# Tuning a nanobody against PTS lactose/cellobiose transporter subunit IIA

The target, bacterial PTS lactose/cellobiose transporter subunit IIA: MSEELQEALEEISMLIIANSGAARSAAFEALQAAKKKDFAQADQLMESAEKSLQTAHEAHRKLLQMDAKGQVDSVSILLCHAQDHLMGSALAGDLIKEMILLYKEK

The starting nanobody, numbered sequentially rather than by an antibody scheme: QVQLQESGGGLVQAGGSLRLSCAASGSDDVILIMGWYRQAPGKQRELVAAISIARRARYANSVKGRFTISRDNAANTVYLQMNSLKPEDTAVYYCNVRVPGPDKSLVDYWGQGTQVTVSS

Folding the sequences together gives this model.
């Protein structure tokens, strides 16, 4: 695999990590806003989290597309790390969304 | 496979500005790198600017601070904002995209070129 392709895969992995982190941070901020009964801010922050997560998923889909075409040799530790961030942030977002609903019921 | 549609070239006075754009279509391959090259008569084609899928840009020294490259990943479109144009920027400007190839290297696709002429 060429050095240029390796660099591109690393860049895509870093894009996933950055957007997954942004999504998780925004989701936790939304939860804090919900605890203070500021549900307008909580909803706004969750929208931001969802947009960041969408960007991370789109980047991940590009890696899957390249792999399906045989354009990727192996899974690097960096790629594994990026997928862990994505899946962890997606789960955190789903759980926080439910927690916010619980705060809204009180 | 990849088709490139360039626009935005033309004639401009020194000190003026132009914005080039190039849209890529006709393939479902991931476009990893998009860029602009230029070729003046009797000279070799040279890199002007390139931008990665993560929007990391690099520039030829001769255009740093005057040109800005950007890309819209959803539209598979790359742009070159050219400010403070000089007569030495006169050239045919070619859009370039790079995609993964079957041998796990990058494959280049080129546009037909758009003329930029800067008069003194």
């Amino acid at each position: 695999m060429s050095e240029e392709l390796q660099e591109a895969l690393e860049e895509i992995s870093m894009l996933i990590i950055a957007n997954s982190g942004a999504a998780r941070s925004a989701a936790f901020e939304a939860l804090q806003a919900a605890k203070k009964k500021d549900f307008a801010q909580a909803d706004q922050l969750m929208e931001s989290a969802e947009k960041s997560l969408q960007t991370a998923h789109e980047a991940h889909r590009k890696l899957l597309q390249m792999d399906a075409k045989g354009q990727v040799d192996s899974v690097s530790i960096l790629l594994c790390h990026a997928q862990d961030h994505l899946m962890g942030s997606a789960l955190a977002g789903d759980l926080i969304k439910e927690m916010i609903l619980l705060y809204k019921e009180k | 496979q990849v088709q490139l549609q360039e626009s935005g070239g033309g004639l401009v006075q020194a000190g003026g500005s132009l914005r080039l754009s190039c849209a890529a279509s006709g393939s479902d391959d991931v476009i990893l790198i998009m860029g602009w090259y230029r070729q003046a008569p009797g000279k070799q084609r040279e890199l002007v600017a390139a931008i990665s899928i993560a929007r990391r840009a690099r520039y030829a020294n001769s255009v740093k601070g005057r040109f800005t490259i950007s890309r819209d990943n959803a539209a598979n479109t790359v742009y070159l904002q050219m400010n403070s144009l000089k007569p030495e920027d006169t050239a045919v400007y070619y859009c370039n995209v790079r995609v993964p190839g079957p041998d796990k290297s990058l494959v280049d696709y080129w546009g037909q070129g758009t003329q930029v002429t800067v008069s003194s």

All structures and effects on binding described here are computer predictions, not laboratory measurements.

## Around target K69 and the target's N-terminus

Problem 1. Binder D29, in CDR1, forms a salt bridge with target K69, and binder A54, in CDR2, rests against target E11. What do the substitutions D29S and A54I do to the strength of the complex?

Solution. They weaken it sharply in the prediction, leaving no reliable binding arrangement. Serine lacks the charge for a salt bridge, and isoleucine may need more room than is available. The starting nanobody remains the best design so far.

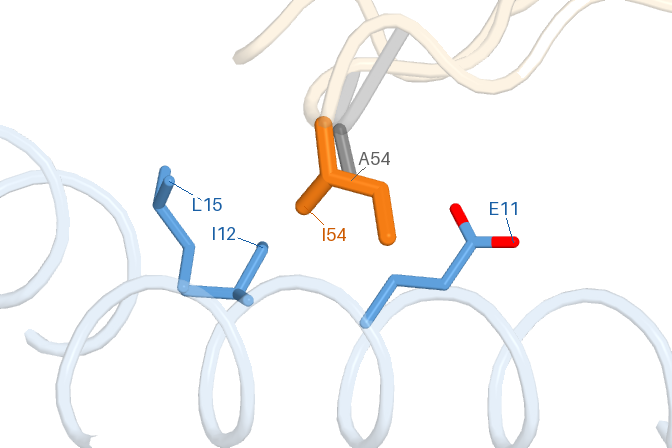
Binder substitution A54I beside target E11, I12 and L15, with the old side chain gray, the new one orange and target residues blue. Throughout, dashed lines are the polar contacts of just the one model drawn; the text follows the consensus of the predictions, so the two can differ.

Problem 2. Binder D28, in CDR1, also pairs with target K69, while binder L106, in CDR3, lies against target E4 and L5. True or false: D28N with L106G changes binding very little.

Solution. False; predicted binding deteriorates, and the pair is dropped. N28 only grazes target Q65 and K69, and G106 holds no lasting contact. Binder V30 also loses target K62 and Q65, and binder L32 loses target A8. Removing both a charge and a hydrophobic side chain probably loosens the wider interface.

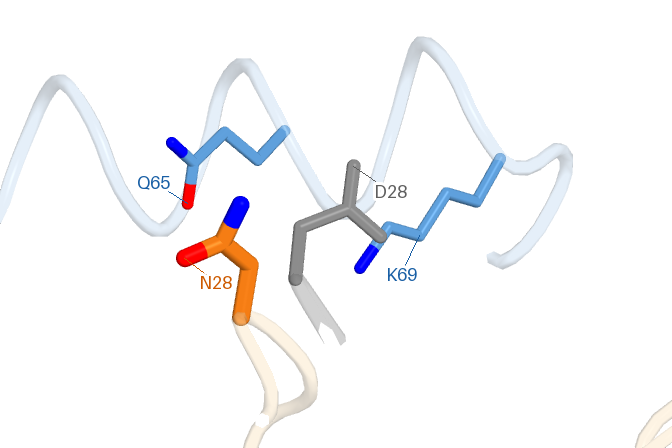
Binder substitution D28N beside target Q65 and K69.

Problem 3. Binder A54 touches target E11. In CDR3, binder K104 contacts target M1, Q71 and D73, with a salt bridge to D73 and a backbone-to-backbone hydrogen bond to target S2. Do A54Y and K104R make the nanobody a weaker binder?

Solution. Yes, much weaker by prediction, with no trustworthy placement on the target. Arginine keeps the charge but has a broader tip, and tyrosine is far larger than alanine, so either could be a poor fit. Neither is kept.

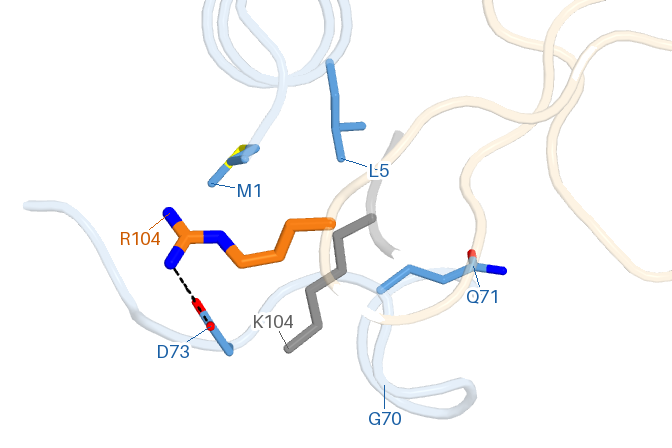
Binder substitution K104R among target M1, L5, G70, Q71 and D73.

Problem 4. Beside binder K104, with its links to target M1, S2, Q71 and D73, binder S105 just brushes target S2. Should we expect K104P and S105G to leave binding intact, or change it?

Solution. Expect a large change for the worse: the modelled complex becomes uncertain, and the pair is discarded. Proline removes lysine's charge and reach and constrains the backbone, while glycine loosens it. The loop may no longer meet target S2 as before.

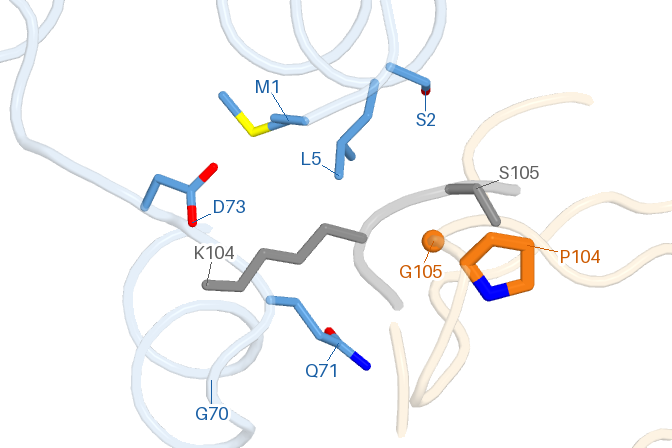
Binder substitutions K104P and S105G, overlaid on the earlier design's pose, near target M1, S2, L5, Q71 and D73.

## CDR2 and the packing around target M66

Problem 5. In CDR2, binder S52 hydrogen-bonds to target E11, which binder A54 also touches. Is the S52F and A54L variant a gain, a loss or neutral for binding?

Solution. A large predicted loss, with no dependable docking, so it is set aside. Phenylalanine cannot supply serine's hydrogen bond, and two bulky hydrophobic groups may crowd the glutamate while leaving its charge poorly satisfied.

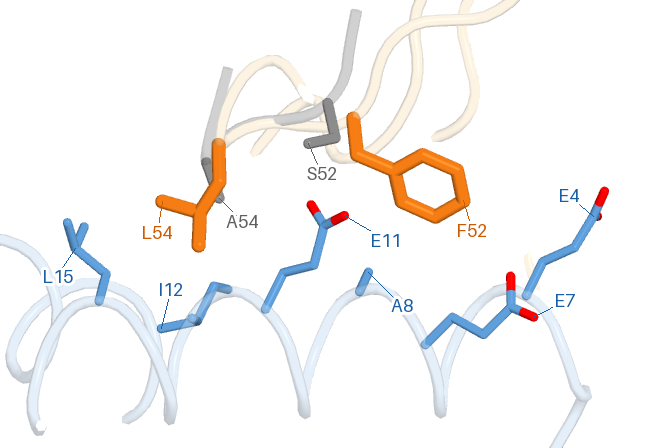
Binder substitutions S52F and A54L near target E7, A8, E11, I12 and L15.

Problem 6. Binder A54 sits against target E11, and binder R56, also in CDR2, forms a salt bridge with it. What do A54S and R56P do to the complex?

Solution. They are predicted to weaken it greatly, no clear binding mode survives, and neither is retained. Serine is small, so bulk is an unlikely explanation. Its polarity may be unwelcome, or proline may distort the loop while removing a long contacting side chain.

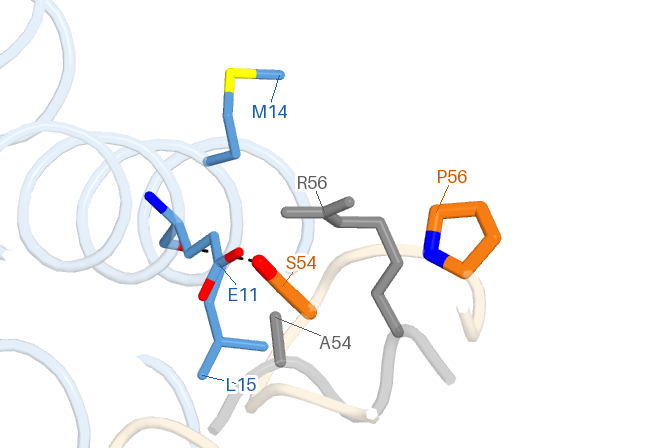
Binder substitutions A54S and R56P near target E11, M14 and L15.

Problem 7. Binder R56 pairs with target E11, and binder P100, in CDR3, nestles against target M66 and Q71. True or false: R56N with P100L makes little difference to binding.

Solution. False; computed binding falls steeply, without a credible complex. Asparagine may be too short to replace arginine's contact, and leucine lacks the ring that could be shaping CDR3. The starting nanobody stands.

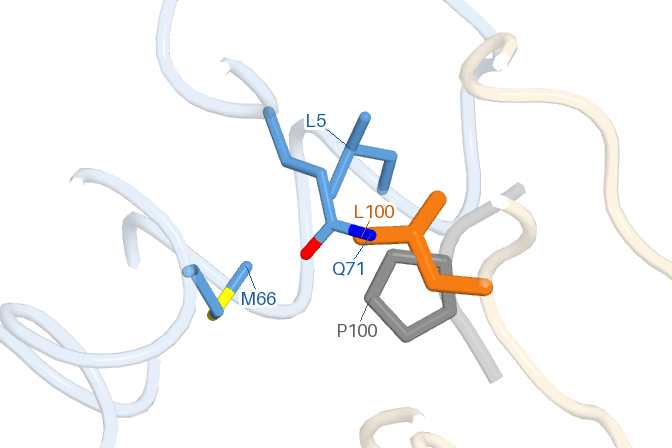
Binder substitution P100L near target L5, M66 and Q71.

Problem 8. Binder V30, in CDR1, lies against target K62, Q65 and M66, while binder K104 engages target M1, S2, Q71 and D73. Do V30Y and K104F weaken binding?

Solution. Yes, severely in the prediction, which cannot place the nanobody reliably. Tyrosine may overfill valine's space, and phenylalanine offers no charge to target D73. Both are dropped.

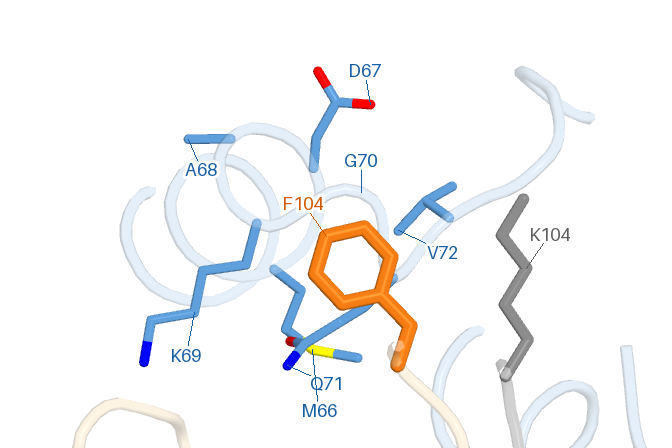
Binder substitution K104F, overlaid on the earlier design's pose, near target M66, K69, G70, Q71 and V72.

## The target's first helix and its neighbors

Problem 9. In CDR3, binder R98 forms a salt bridge with target E4, and binder S105 skims target S2. Should we expect R98K and S105N to preserve binding, or change it?

Solution. Expect a change for the better; this variant becomes the best design so far. K98 keeps the salt bridge and also packs against target E4, while N105 lightly touches target S2 and L5. Binder P100 gains a backbone hydrogen bond to target Q71 and binder K104 gains contact with target V72, although binder V30 loses target Q65. CDR3 seems to settle more closely, but neither substitution can be credited alone.

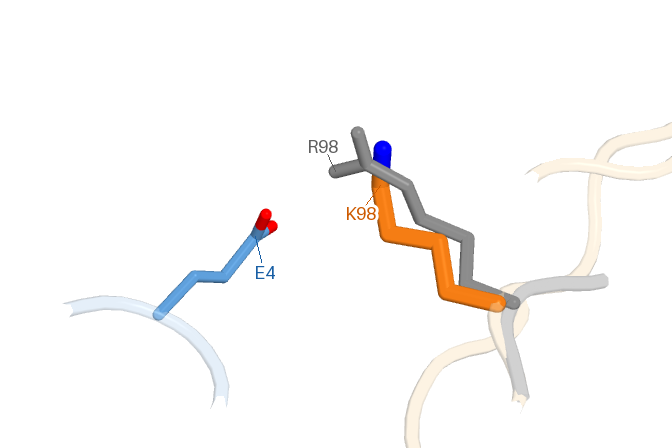
Binder substitution R98K beside target E4.

Problem 10. In CDR2, binder I53 touches target I12 and K62. Binder R56 now both lies against target E11 and forms a salt bridge with it. Is I53V with R56F a gain, a loss or neutral?

Solution. A predicted gain, and both substitutions join the best design so far. V53 keeps isoleucine's partners, F56 covers target E11 and M14, and binder A54 now reaches target I12. Better hydrophobic packing may outweigh two lost salt bridges, from binder R56 to target E11 and from binder D28 to target K69. That second loss also hints that L106G mattered in step 2.

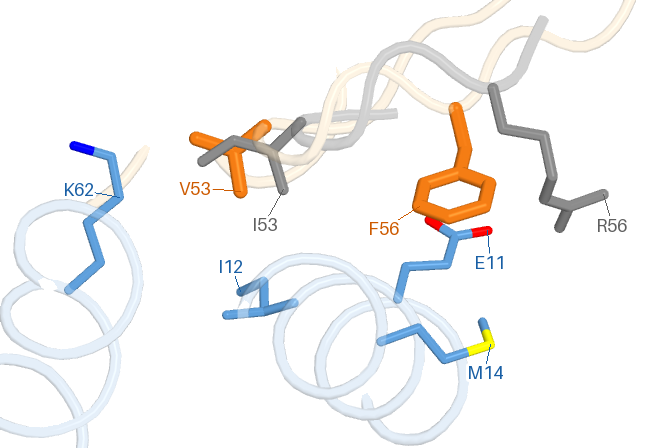
Binder substitutions I53V and R56F near target E11, I12, M14 and K62.

Problem 11. Binder I33, in CDR1, contacts target E4, and binder P100 contacts target M66 and Q71. What do I33E and P100L do to the strength of the complex?

Solution. They reduce its predicted strength drastically and leave its geometry unresolved, so neither is kept. The new glutamate could be repelled by target E4. P100L has now appeared in two large losses, which casts suspicion on it without isolating it.

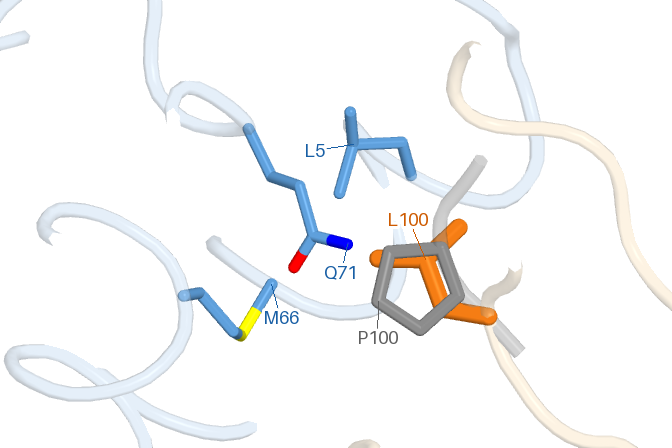
Binder substitution P100L beside target L5, M66 and Q71.

Problem 12. Binder F56 covers target E11 and M14, and binder P100 meets target M66 and Q71. True or false: F56H with P100S hardly alters binding.

Solution. False; modelled binding deteriorates badly, with no convincing pose. Histidine is smaller and more polar than phenylalanine, and may suit the methionine less well. Serine, like leucine, gives up proline's rigidity. The design from step 10 stays.

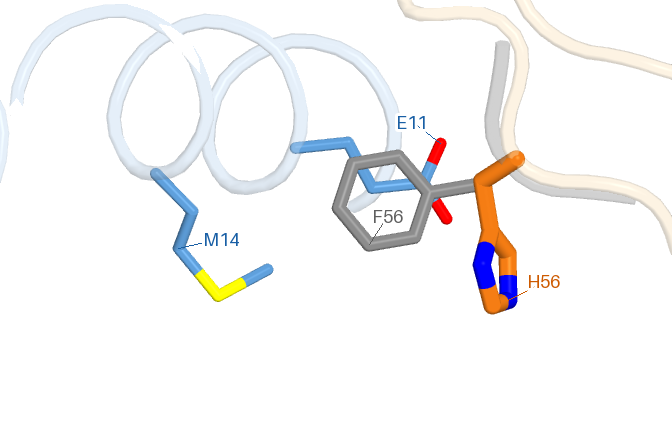
Binder substitution F56H, overlaid on the earlier design's pose, beside target E11 and M14.

## CDR1 across the target's helices

Problem 13. Binder D29 now has a hydrogen bond to target Q71 as well as its salt bridge to target K69. Binder L32, in CDR1, touches target A8 and M66. Do D29E and L32Y make a weaker binder?

Solution. Yes, far weaker by prediction, and with no dependable complex the pair is discarded. Glutamate preserves the charge, but its extra length may misplace it. Tyrosine may be too large for the space between the two target helices.

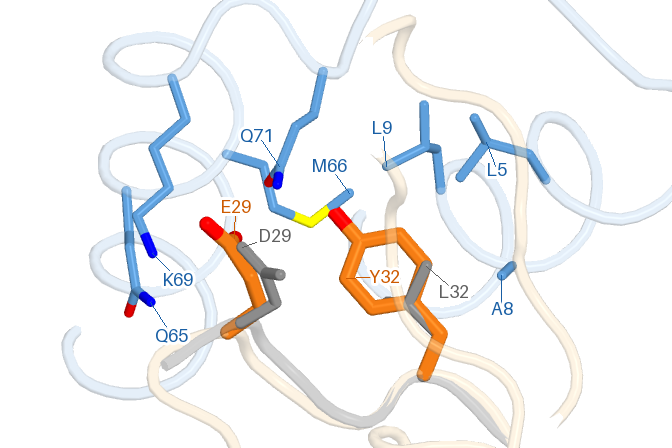
Binder substitutions D29E and L32Y, overlaid on the earlier design's pose, near target A8, M66, K69 and Q71.

Problem 14. Binder D29 links to target K69 and Q71, and binder K98 to target E4. Should we expect D29Y and K98S to leave binding intact?

Solution. No, expect a large change for the worse, with the nanobody's position left uncertain. Each substitution removes a charge that formed a salt bridge, and losing both plausibly explains the result. Neither is carried forward.

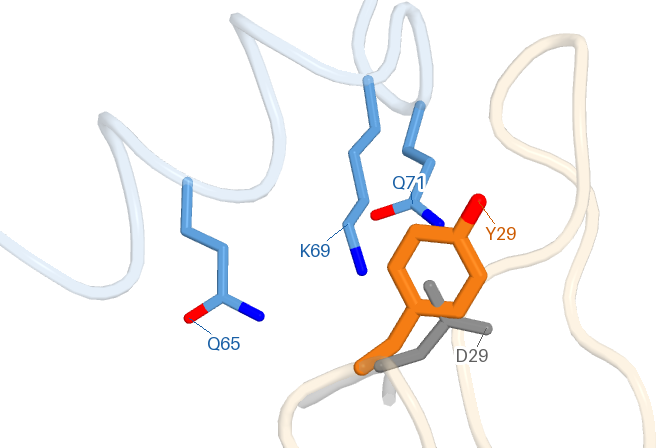
Binder substitution D29Y, overlaid on the earlier design's pose, near target Q65, K69 and Q71.

Problem 15. Binder L32 sits against target A8 and M66, while binder N105 grazes target S2 and L5. Is L32F with N105M a gain, a loss or neutral?

Solution. A large predicted loss, without a reliable pose, and the pair is dropped. Both aromatic replacements of L32 accompany large losses, suggesting that shape matters here as well as hydrophobicity. The methionine could also contribute.

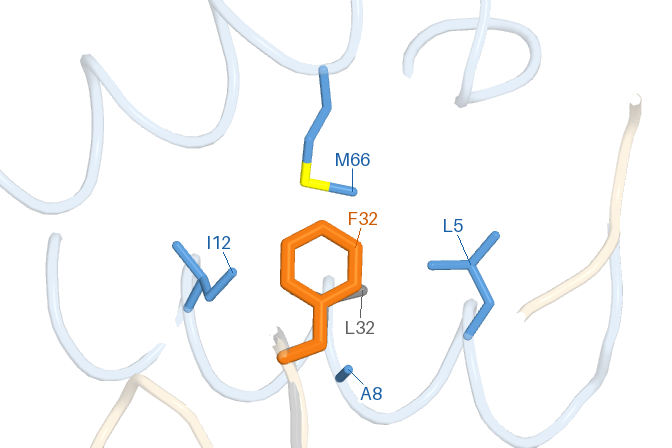
Binder substitution L32F, overlaid on the earlier design's pose, near target L5, A8, I12 and M66.

Problem 16. Binder D29 engages target K69 and Q71, and binder N105 lightly touches target S2 and L5. What do D29S and N105T do to the complex?

Solution. They weaken it in the prediction and are not kept. S29 retains the hydrogen bond to target Q71, and T105 brushes the same residues as asparagine, so the missing salt bridge to target K69 is the likeliest cause. The milder outcome suggests that A54I contributed in step 1, although the parent designs differ.

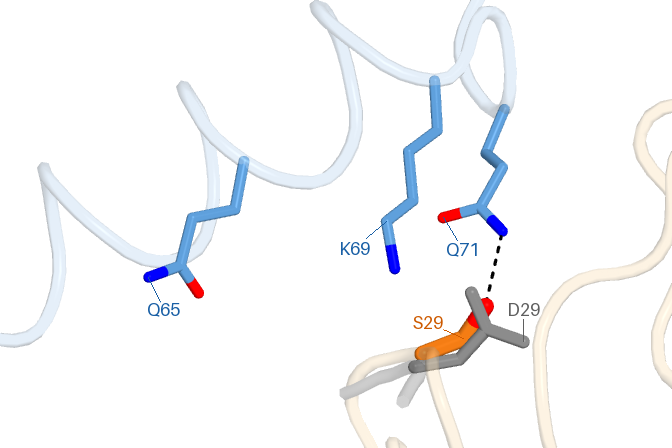
Binder substitution D29S near target Q65, K69 and Q71.

Problem 17. Binder I33 touches target E4, while binder D108, in CDR3, has no persistent target contact. True or false: I33F with D108S changes binding very little.

Solution. False; predicted binding improves, and both are kept. F33 rests against target A8 instead of E4, and S108 still makes no lasting contact. The small alanine may leave room for a ring, and removing an acid may help near this acidic helix, but the two effects cannot be separated.

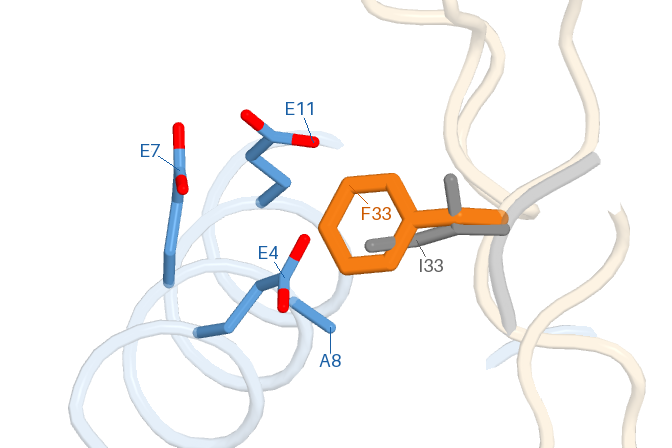
Binder substitution I33F near target E4, E7, A8 and E11.

## What this target wants from a binder

The best design overall carries I33F, I53V, R56F, R98K, S105N and D108S. It is predicted to bind far better than the start, with a confidently modelled interface.

Its sequence: QVQLQESGGGLVQAGGSLRLSCAASGSDDVILFMGWYRQAPGKQRELVAAISVARFARYANSVKGRFTISRDNAANTVYLQMNSLKPEDTAVYYCNVKVPGPDKNLVSYWGQGTQVTVSS

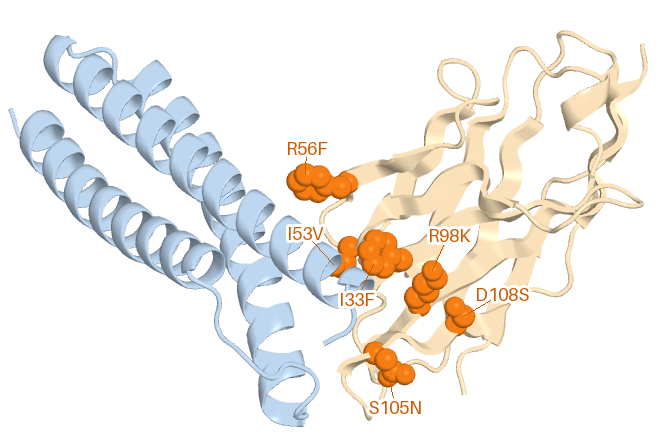
The whole final complex, with the target pale blue, the binder pale orange and side chains that differ from the start as orange spheres.

The predictions favor a closely fitted hydrophobic center. Binder V30 and L32 meet target M66, L32 and F33 cover target A8, and V53 and A54 meet target I12. Binder F56 reaches target M14, a compact, rigid P100 meets target M66 and Q71, and L106 lies against target E4 and L5.

Around that center, they favor complementary polar groups: binder D29 for target K69 and Q71, K98 for target E4, S52 for target E11, and the unchanged R58 for target E7 and E11. Binder K104 lies along target M1 and Q71 to D73, with its backbone bonded to target S2. Not every salt bridge appears essential, since the starting ones from binder positions 28, 56 and 104 are absent in the final model.

The predictions argue against aromatic rings at binder positions 30, 32 and 52, an acid at 33, removing the charge at 29 or 98, and replacing A54, P100, K104 or L106. Because every step paired two substitutions, these preferences are inferences, best supported where several variants point the same way.